# Fitting an antibody Fv to the surface of RecA

How does a binder hold on to a surface where greasy and charged side chains sit side by side? This site on RecA, the bacterial DNA recombination protein, is made of short strands, their connecting loops and a neighboring helix. Covering its nonpolar parts also takes water away from the polar groups nearby, which then need new partners.

The target sequence: MYGEGISKVGELVDLGVTAGVVEKSGSWYSYNGERIGQGRDKAKEFLKLNGDMANAIEAAIRANAGLIAAKITVAPTADESDD

The starting Fv: VH: EVQLVQSGPELKKPGASVKVSCKASGYIFKYLLMNWVRQAPGQGLEWMGWIDADTGKPTYADDFKGRFVFSLDTSVSTAYLQISSLKAEDTAVYYCERLLGPDNWGQGTLVTVSS VL: DIQVTQSPSSLSASVGDRVTITCITSTDIGHGLNWYQQKPGKVPKLLISGGKYLRPGVPSRFSGSGSGTDFTLTISSLQPEDVATYYCLQIFSGRDTFGQGTKVEIK

Computed backbone of the complex, before any changes:
Amino acid sequence: MYGEGISKVGELVDLGVTAGVVEKSGSWYSYNGERIGQGRDKAKEFLKLNGDMANAIEAAIRANAGLIAAKITVAPTADESDD
Amino acid sequence: EVQLVQSGPELKKPGASVKVSCKASGYIFKYLLMNWVRQAPGQGLEWMGWIDADTGKPTYADDFKGRFVFSLDTSVSTAYLQISSLKAEDTAVYYCERLLGPDNWGQGTLVTVSS
Amino acid sequence: DIQVTQSPSSLSASVGDRVTITCITSTDIGHGLNWYQQKPGKVPKLLISGGKYLRPGVPSRFSGSGSGTDFTLTISSLQPEDVATYYCLQIFSGRDTFGQGTKVEIK
Repeated sequence: MYGEGISKVGELVDLGVTAGVVEKSGSWYSYNGERIGQGRDKAKEFLKLNGDMANAIEAAIRANAGLIAAKITVAPTADESDD
Repeated sequence: EVQLVQSGPELKKPGASVKVSCKASGYIFKYLLMNWVRQAPGQGLEWMGWIDADTGKPTYADDFKGRFVFSLDTSVSTAYLQISSLKAEDTAVYYCERLLGPDNWGQGTLVTVSS
Repeated sequence: DIQVTQSPSSLSASVGDRVTITCITSTDIGHGLNWYQQKPGKVPKLLISGGKYLRPGVPSRFSGSGSGTDFTLTISSLQPEDVATYYCLQIFSGRDTFGQGTKVEIK
């Protein structure tokens, strides 16, 4: 069973918010002041279609690795589809 | 590159209808959230609402519920604003604008309603 | 819907002056506010997104600040080409609201 891009992209949105890389303003998600979706699911869809932005967000999250690593170890996500 | 190209100016009489088009290019249309904005002569910008090109579901500002209808034709990557029962106060420039990603505006469509 | 009060409605200033324009919202909108410039006869242009992010190609004399309910657009040294009407737009609720606009002129 393949690891799905959906679960990885879902992690980017959530981790991005935690890391302060992705801004959440009400129901809107933004990166560098650009709206990327209304609601979490729309933001995930946008990042799937905008791989360069997804890669930039991932790189920025990695730059804040201490904060993100602590978050991952405290709040694990069930990822049943990942091989 | 993304472009939004609107239909040309319209001159209408009160009571008529008009349909403004906004054709999107350089983008996968179903991922578009299309804003509509009105500007009456000498006045400020007014948000009219938006339409989700994926679902076809519109959201209207309160002042624009009724005679104003947003619609789509996905086969030609085009969003539409239809205004029925035109009144003189509908005279304005109507803009389409892309909600997500980089800022992108249509050139505006002047609708003039006069007797 | 969220109310947006933009002030002043107009101002006149000299070249080189510092100009500030404010928008106040009826509820806390976090950083969900954009600033637009509209020169006479032109389409609006996004200057500042998310309250503070300067858009590519926008001169560095423009800056945005604030969050929550109070937002400010600043032009640090007004230039002749900055003659325009400026609008804020709250994008927090998915039911956007423009401020009424600020017309900036050179005296």

Every structure here is modelled, so read each effect on binding as a prediction, not a measurement. Residues are numbered sequentially along each chain, without an antibody numbering scheme. Heavy and light residues belong to the binder. A script picks the mutations, and each variant is compared with the parent sequence, the best design up to that point.

## Heavy Y31R and light K52R/Y53W/D96V

These mutations add a positive charge to CDR-H1, enlarge two CDR-L2 side chains and remove an acid from CDR-L3. The starting design has no reliable placement on RecA, so the old residues have no known partners.

The variant ranks lower. Its placement is also uncertain, leaving no contacts to explain why.

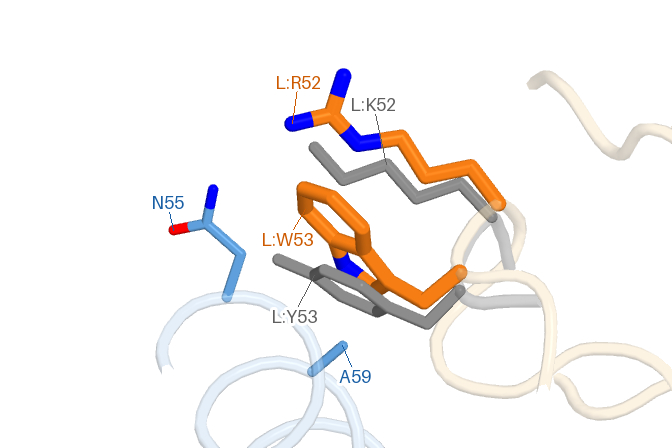
Light Y53W and K52R with target N55 and A59, the old binder overlaid on the new pose; old side chains are gray, new ones orange and target residues blue. Each close-up shows one of several predicted models, with close polar atoms joined by dashes; the discussion ignores those that don't recur across predictions.

## Heavy D54I/L100I and light G32R/F92Y

Here CDR-H2 loses an acid, CDR-H3 trades leucine for its isomer, CDR-L1 gains an arginine and CDR-L3 a hydroxyl. Again, the original contacts are unknown.

The combination comes out behind in the prediction. It too lacks a dependable pose, and no one mutation can be blamed.

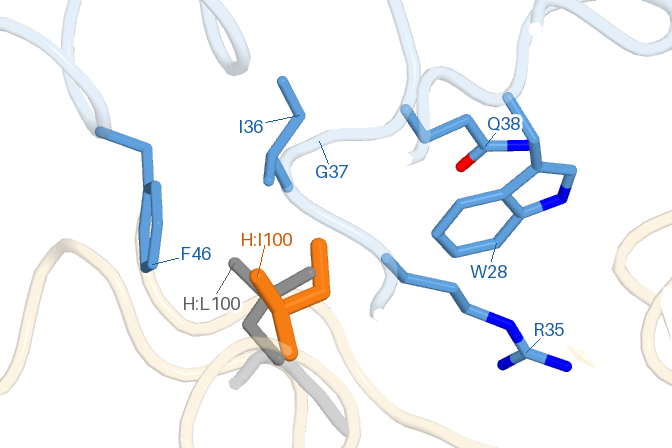
Heavy L100I with target W28, R35, I36, G37, Q38 and F46.

## Light G94N

Light G94 is a CDR-L3 glycine with no established contacts. Asparagine gives the position a small polar side chain.

The variant ranks far higher and becomes the parent sequence. The model now settles on a pose, in which light N94 hydrogen-bonds to target Q38 and makes a backbone hydrogen bond with target S27. The amide probably helps anchor the loop, and replacing glycine may also limit its flexibility.

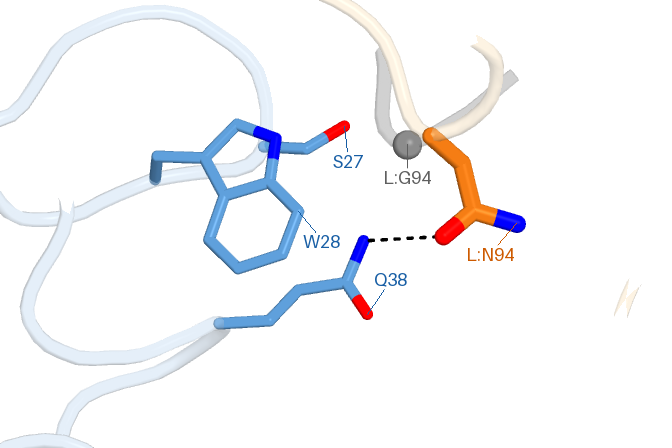
Light G94N with target S27, W28 and Q38.

## Heavy Y31E

Heavy Y31, in CDR-H1, rests against E45 and L49 on the target helix.

With glutamate here, the modelled interface deteriorates. The new residue still touches target L49 and hydrogen-bonds to target N50, while CDR-H3 gains contacts with target E34 and R35. Losing the ring and bringing an acid toward target E45 probably costs more than these repay.

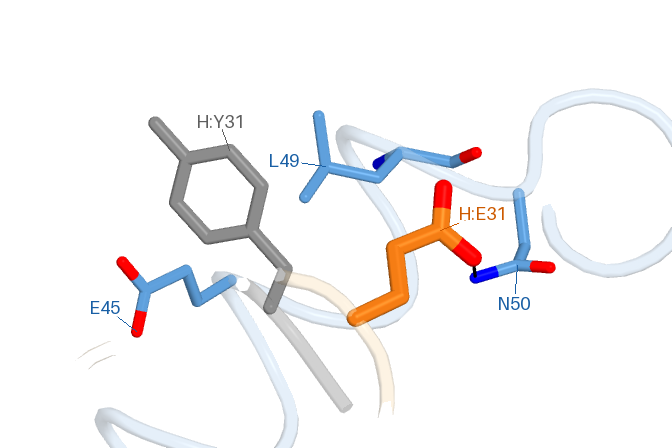
Heavy Y31E with target E45, L49 and N50.

## Light S93E

Light S93, in CDR-L3, makes a backbone hydrogen bond with target W28. Glutamate adds length and charge.

The mutation is predicted to be deleterious. Light E93 keeps that bond and adds one to target S27, and new hydrogen bonds form elsewhere, but neighboring light F92 loses its contact with target S25. That disturbance may be the cost, though the contacts give no clear answer.

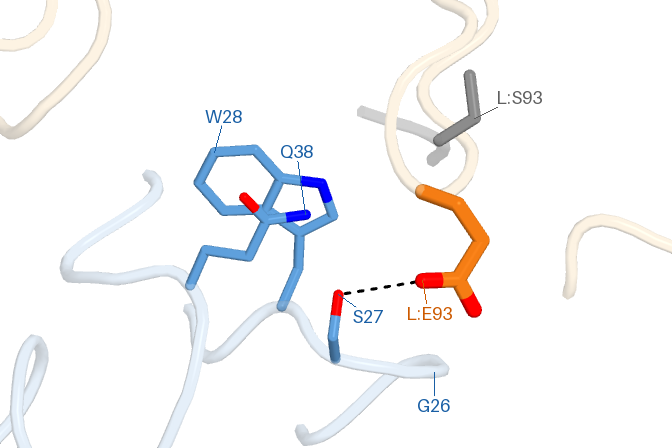
Light S93E with target G26, S27, W28 and Q38.

## Light S49L

Light S49 is a framework residue lying against target G33. Leucine is bulkier and has no hydroxyl.

The change is predicted to destabilize the complex severely, and the pose becomes unreliable. A target glycine lets the binder approach its backbone closely, so there is probably little room for leucine.

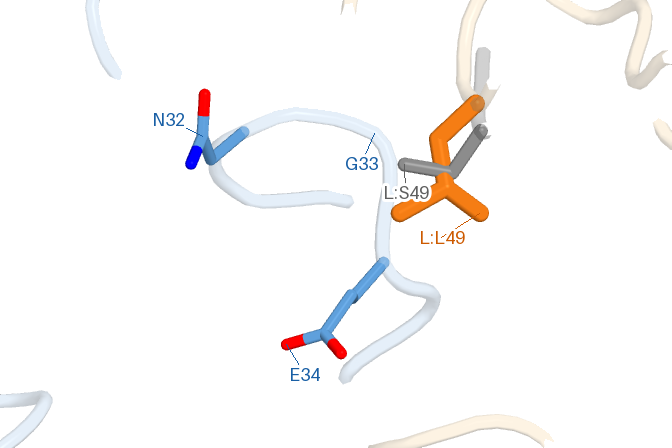
Light S49L with target N32, G33 and E34.

## Heavy L33I/D54N and light R55K/F92S

Heavy L33 touches target W28, and heavy D54 forms a salt bridge with target K42 while sitting near the like-charged target E45. Light R55 pairs with target E34. Light F92 covers target S25 and G26, with a main-chain hydrogen bond to target S27.

This variant ranks far lower and has no trustworthy pose. Both salt bridges and both packing sites are altered at once, so the damage cannot be apportioned.

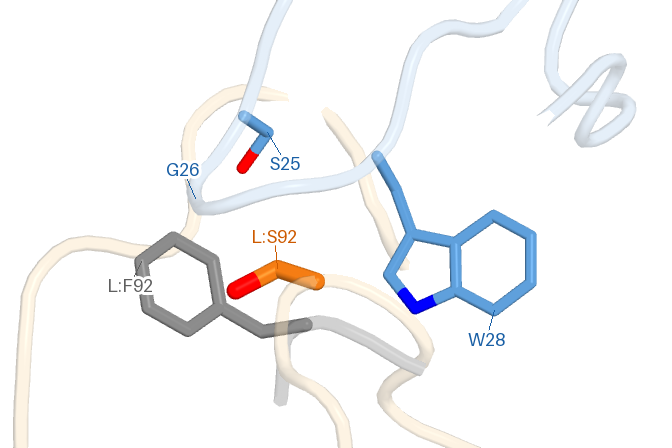
Light F92S with target S25, G26 and W28.

## Light Y53N

The ring of light Y53, in CDR-L2, lies across the target's N32–G33 turn. Asparagine is smaller and more polar.

The prediction puts this variant behind its parent. Light N53 touches target N32 and hydrogen-bonds to its backbone, but no longer reaches target G33. A broad ring seems to suit this turn better than an amide.

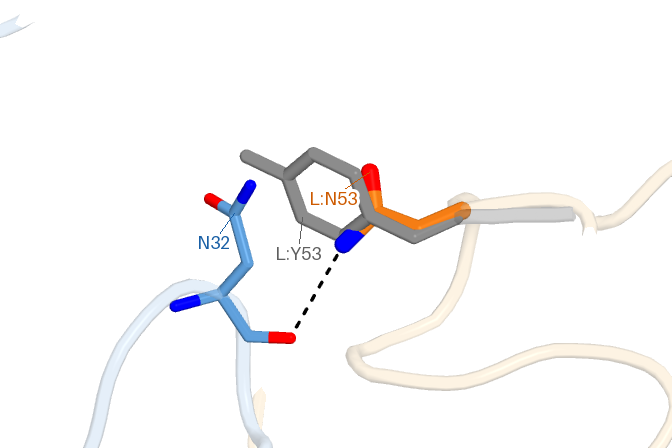
Light Y53N with target N32, the old binder overlaid on the new pose.

## Light Y53R

The same tyrosine, covering target N32 and G33, now becomes a long, positively charged arginine.

The modelled interface deteriorates. Light R53 forms a salt bridge with target E23 and still touches target N32, but it also gives up target G33. Both single replacements leave that glycine, suggesting that covering it matters more than an extra polar interaction.

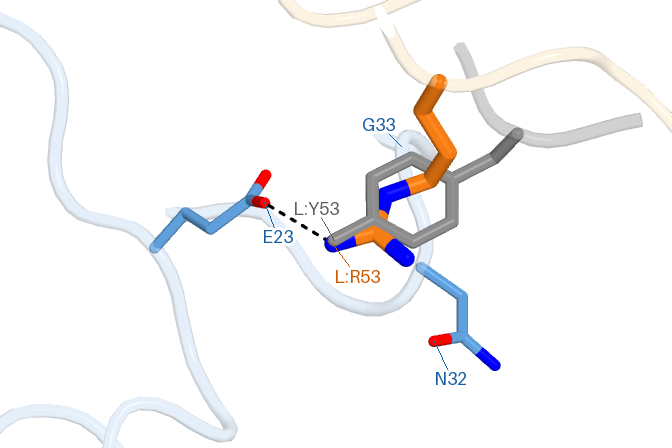
Light Y53R with target E23, N32 and G33.

## Light I91W

Light I91, in CDR-L3, leans on target R35 and makes a backbone hydrogen bond with target W28. Tryptophan is much larger and aromatic.

The mutation is predicted to stabilize the complex and joins G94N in the parent sequence. Light W91 preserves both interactions and also packs against target W28. The indole probably fills space between the target's tryptophan and arginine, enough to offset heavy L100 losing touch with target I36.

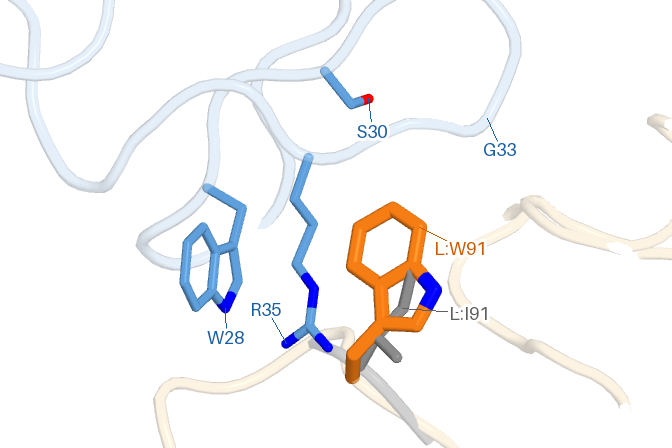
Light I91W with target W28, S30, G33 and R35.

## Light H31R

Light H31, in CDR-L1, hydrogen-bonds to target E23. Arginine offers that acid a full positive charge.

The predicted effect is neutral, and histidine stays. A salt bridge replaces the hydrogen bond, but the cost of desolvating and ordering a long side chain may cancel the attraction.

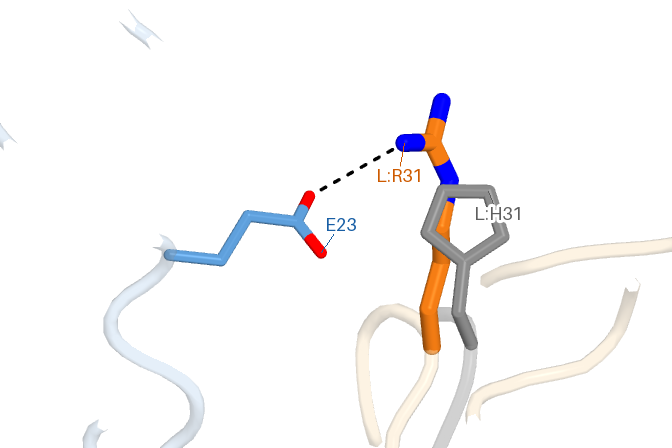
Light H31R with target E23.

## Heavy L99I

Heavy L99, in CDR-H3, contacts target W28 and R35. Isoleucine moves the branch closer to the backbone.

The ranking is essentially unchanged, so the parent sequence stands. Heavy I99 keeps only target R35, and light G50 loses its main-chain bond to target G33. Meanwhile heavy L100 regains target I36, and heavy G101 bonds to the backbone of target R35. The gains and losses appear to balance.

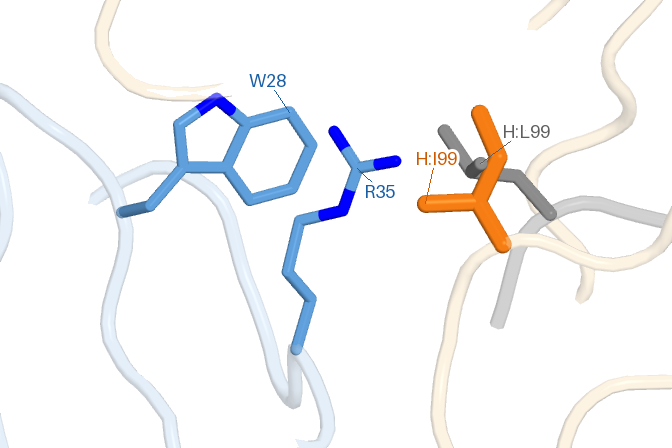
Heavy L99I with target W28 and R35.

## Light D96S

Light D96, in CDR-L3, forms a salt bridge with target R35. Serine removes the charge.

The variant ranks lower. Light S96 only grazes the arginine, and heavy W50 slips off target W28, although other contacts form. With binder side chains crowding around it, target R35 probably needs a countercharge.

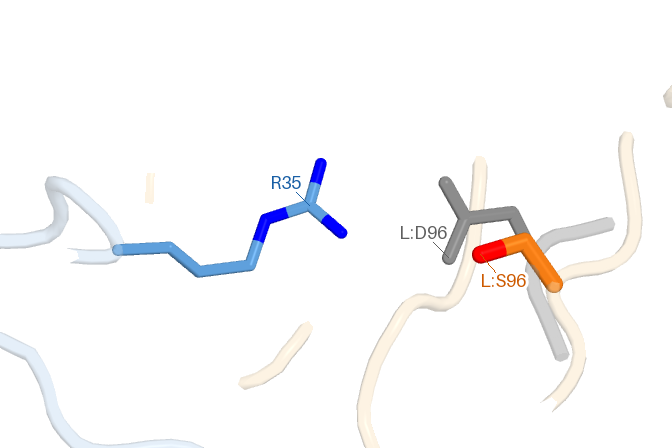
Light D96S with target R35.

## Heavy Y27N/L99E and light S49N/G50R

Heavy Y27 brushes target L49, and heavy L99 sits against target W28 and R35. Light S49 lightly contacts the target's N32–E34 stretch, where light G50 makes a main-chain hydrogen bond with G33.

The set is predicted to be strongly deleterious, and no convincing pose remains. Crowding at the target turn would fit the S49L result, and an acid beside target W28 could also hurt, but neither cause is isolated.

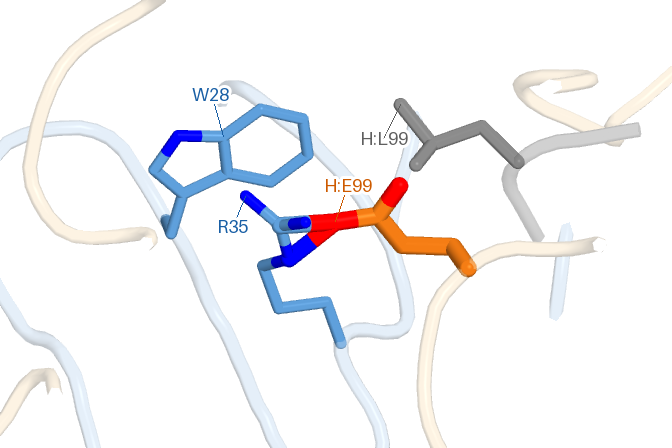
Heavy L99E with target W28 and R35.

## Light D96E

This mutation lengthens the aspartate that pairs with target R35 while keeping its charge.

The variant comes out level in the prediction and is not adopted. The salt bridge survives. Heavy L99 and light G50 lose contacts, while light R55 gains a hydrogen bond to the backbone of target N32. Taken with D96S, this suggests that charge matters more than length here.

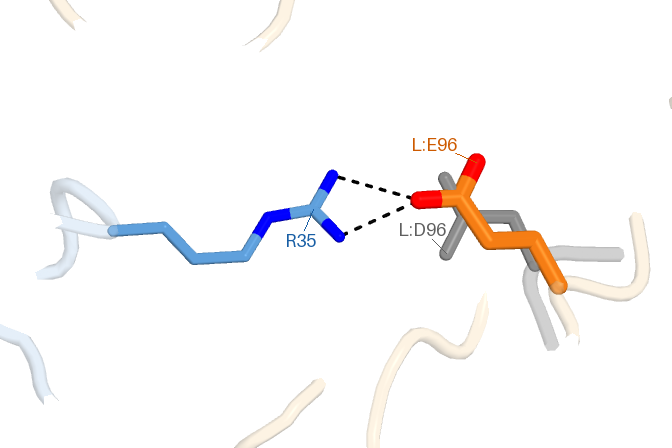
Light D96E with target R35.

## Heavy L99I and light F92Y/S93E/D96E

In the parent sequence, heavy L99 contacts target W28 and R35, and light F92 covers target S25 and G26. Light S93 has its backbone bond with target W28, and light D96 pairs with target R35.

The modelled interface improves, and all four mutations are kept. Light E93 hydrogen-bonds to target S27, W28 and Q38, partly through backbone atoms, while light Y92 makes only glancing contact. Light E96 holds the salt bridge and heavy I99 stays on target R35. The next CDR-H3 residues gain contacts with target E34, R35 and I36, though light G50 loses its bond to target G33.

Individually, L99I and D96E are predicted to be neutral and S93E deleterious, the latter before I91W was present. F92Y is never tested alone. The loops may be adjusting together, but no single mutation can claim the gain.

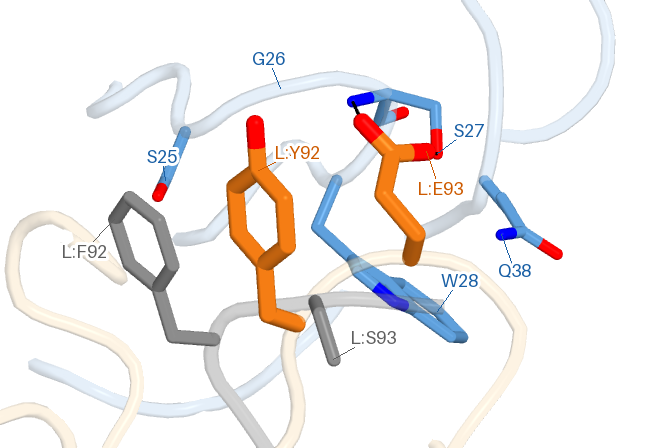
Light S93E and F92Y with target S25, G26, S27, W28 and Q38.

## What this RecA site asks of a binder

The best design carries heavy L99I and light I91W/F92Y/S93E/N-containing position 94 from G94N, plus light D96E. It ranks far above the start, and its interface is predicted with confidence.

The final sequence: VH: EVQLVQSGPELKKPGASVKVSCKASGYIFKYLLMNWVRQAPGQGLEWMGWIDADTGKPTYADDFKGRFVFSLDTSVSTAYLQISSLKAEDTAVYYCERILGPDNWGQGTLVTVSS VL: DIQVTQSPSSLSASVGDRVTITCITSTDIGHGLNWYQQKPGKVPKLLISGGKYLRPGVPSRFSGSGSGTDFTLTISSLQPEDVATYYCLQWYENRETFGQGTKVEIK

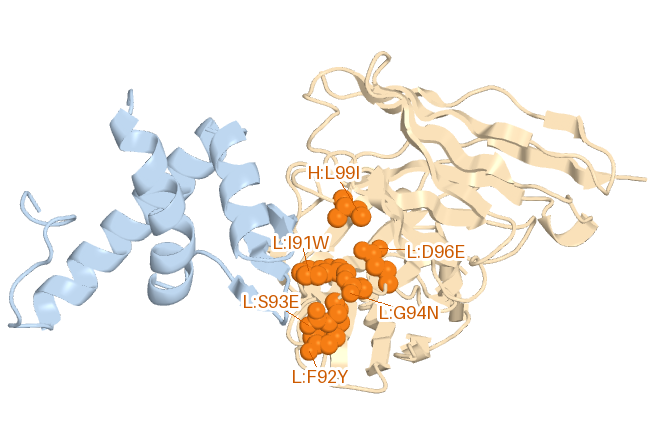
The whole final complex, with the target pale blue, the binder pale orange and side chains that differ from the start as orange spheres.

The predictions favor an interface centered on target W28 and R35. Light W91 spans both, heavy L33 and W50 flank the tryptophan, and nonpolar heavy I99 and L100 lie along the arginine. Target R35 also calls for an acid at light 96, either aspartate or glutamate. Nearby, asparagine at light 94 offers a hydrogen bond to target Q38, while glutamate at light 93 is favored only in combination.

Around this center, the models prefer tyrosine at light 53 over the target's N32–G33 turn, a small serine at light 49, and tyrosine over glutamate at heavy 31 beside target L49. Heavy D52 and D54 pair with target K42, and light R55 with target E34, though none is tested alone.

The predictions argue against crowding target G33, leaving target R35 without its countercharge, and trading a well-seated aromatic ring for an extra hydrogen bond or salt bridge.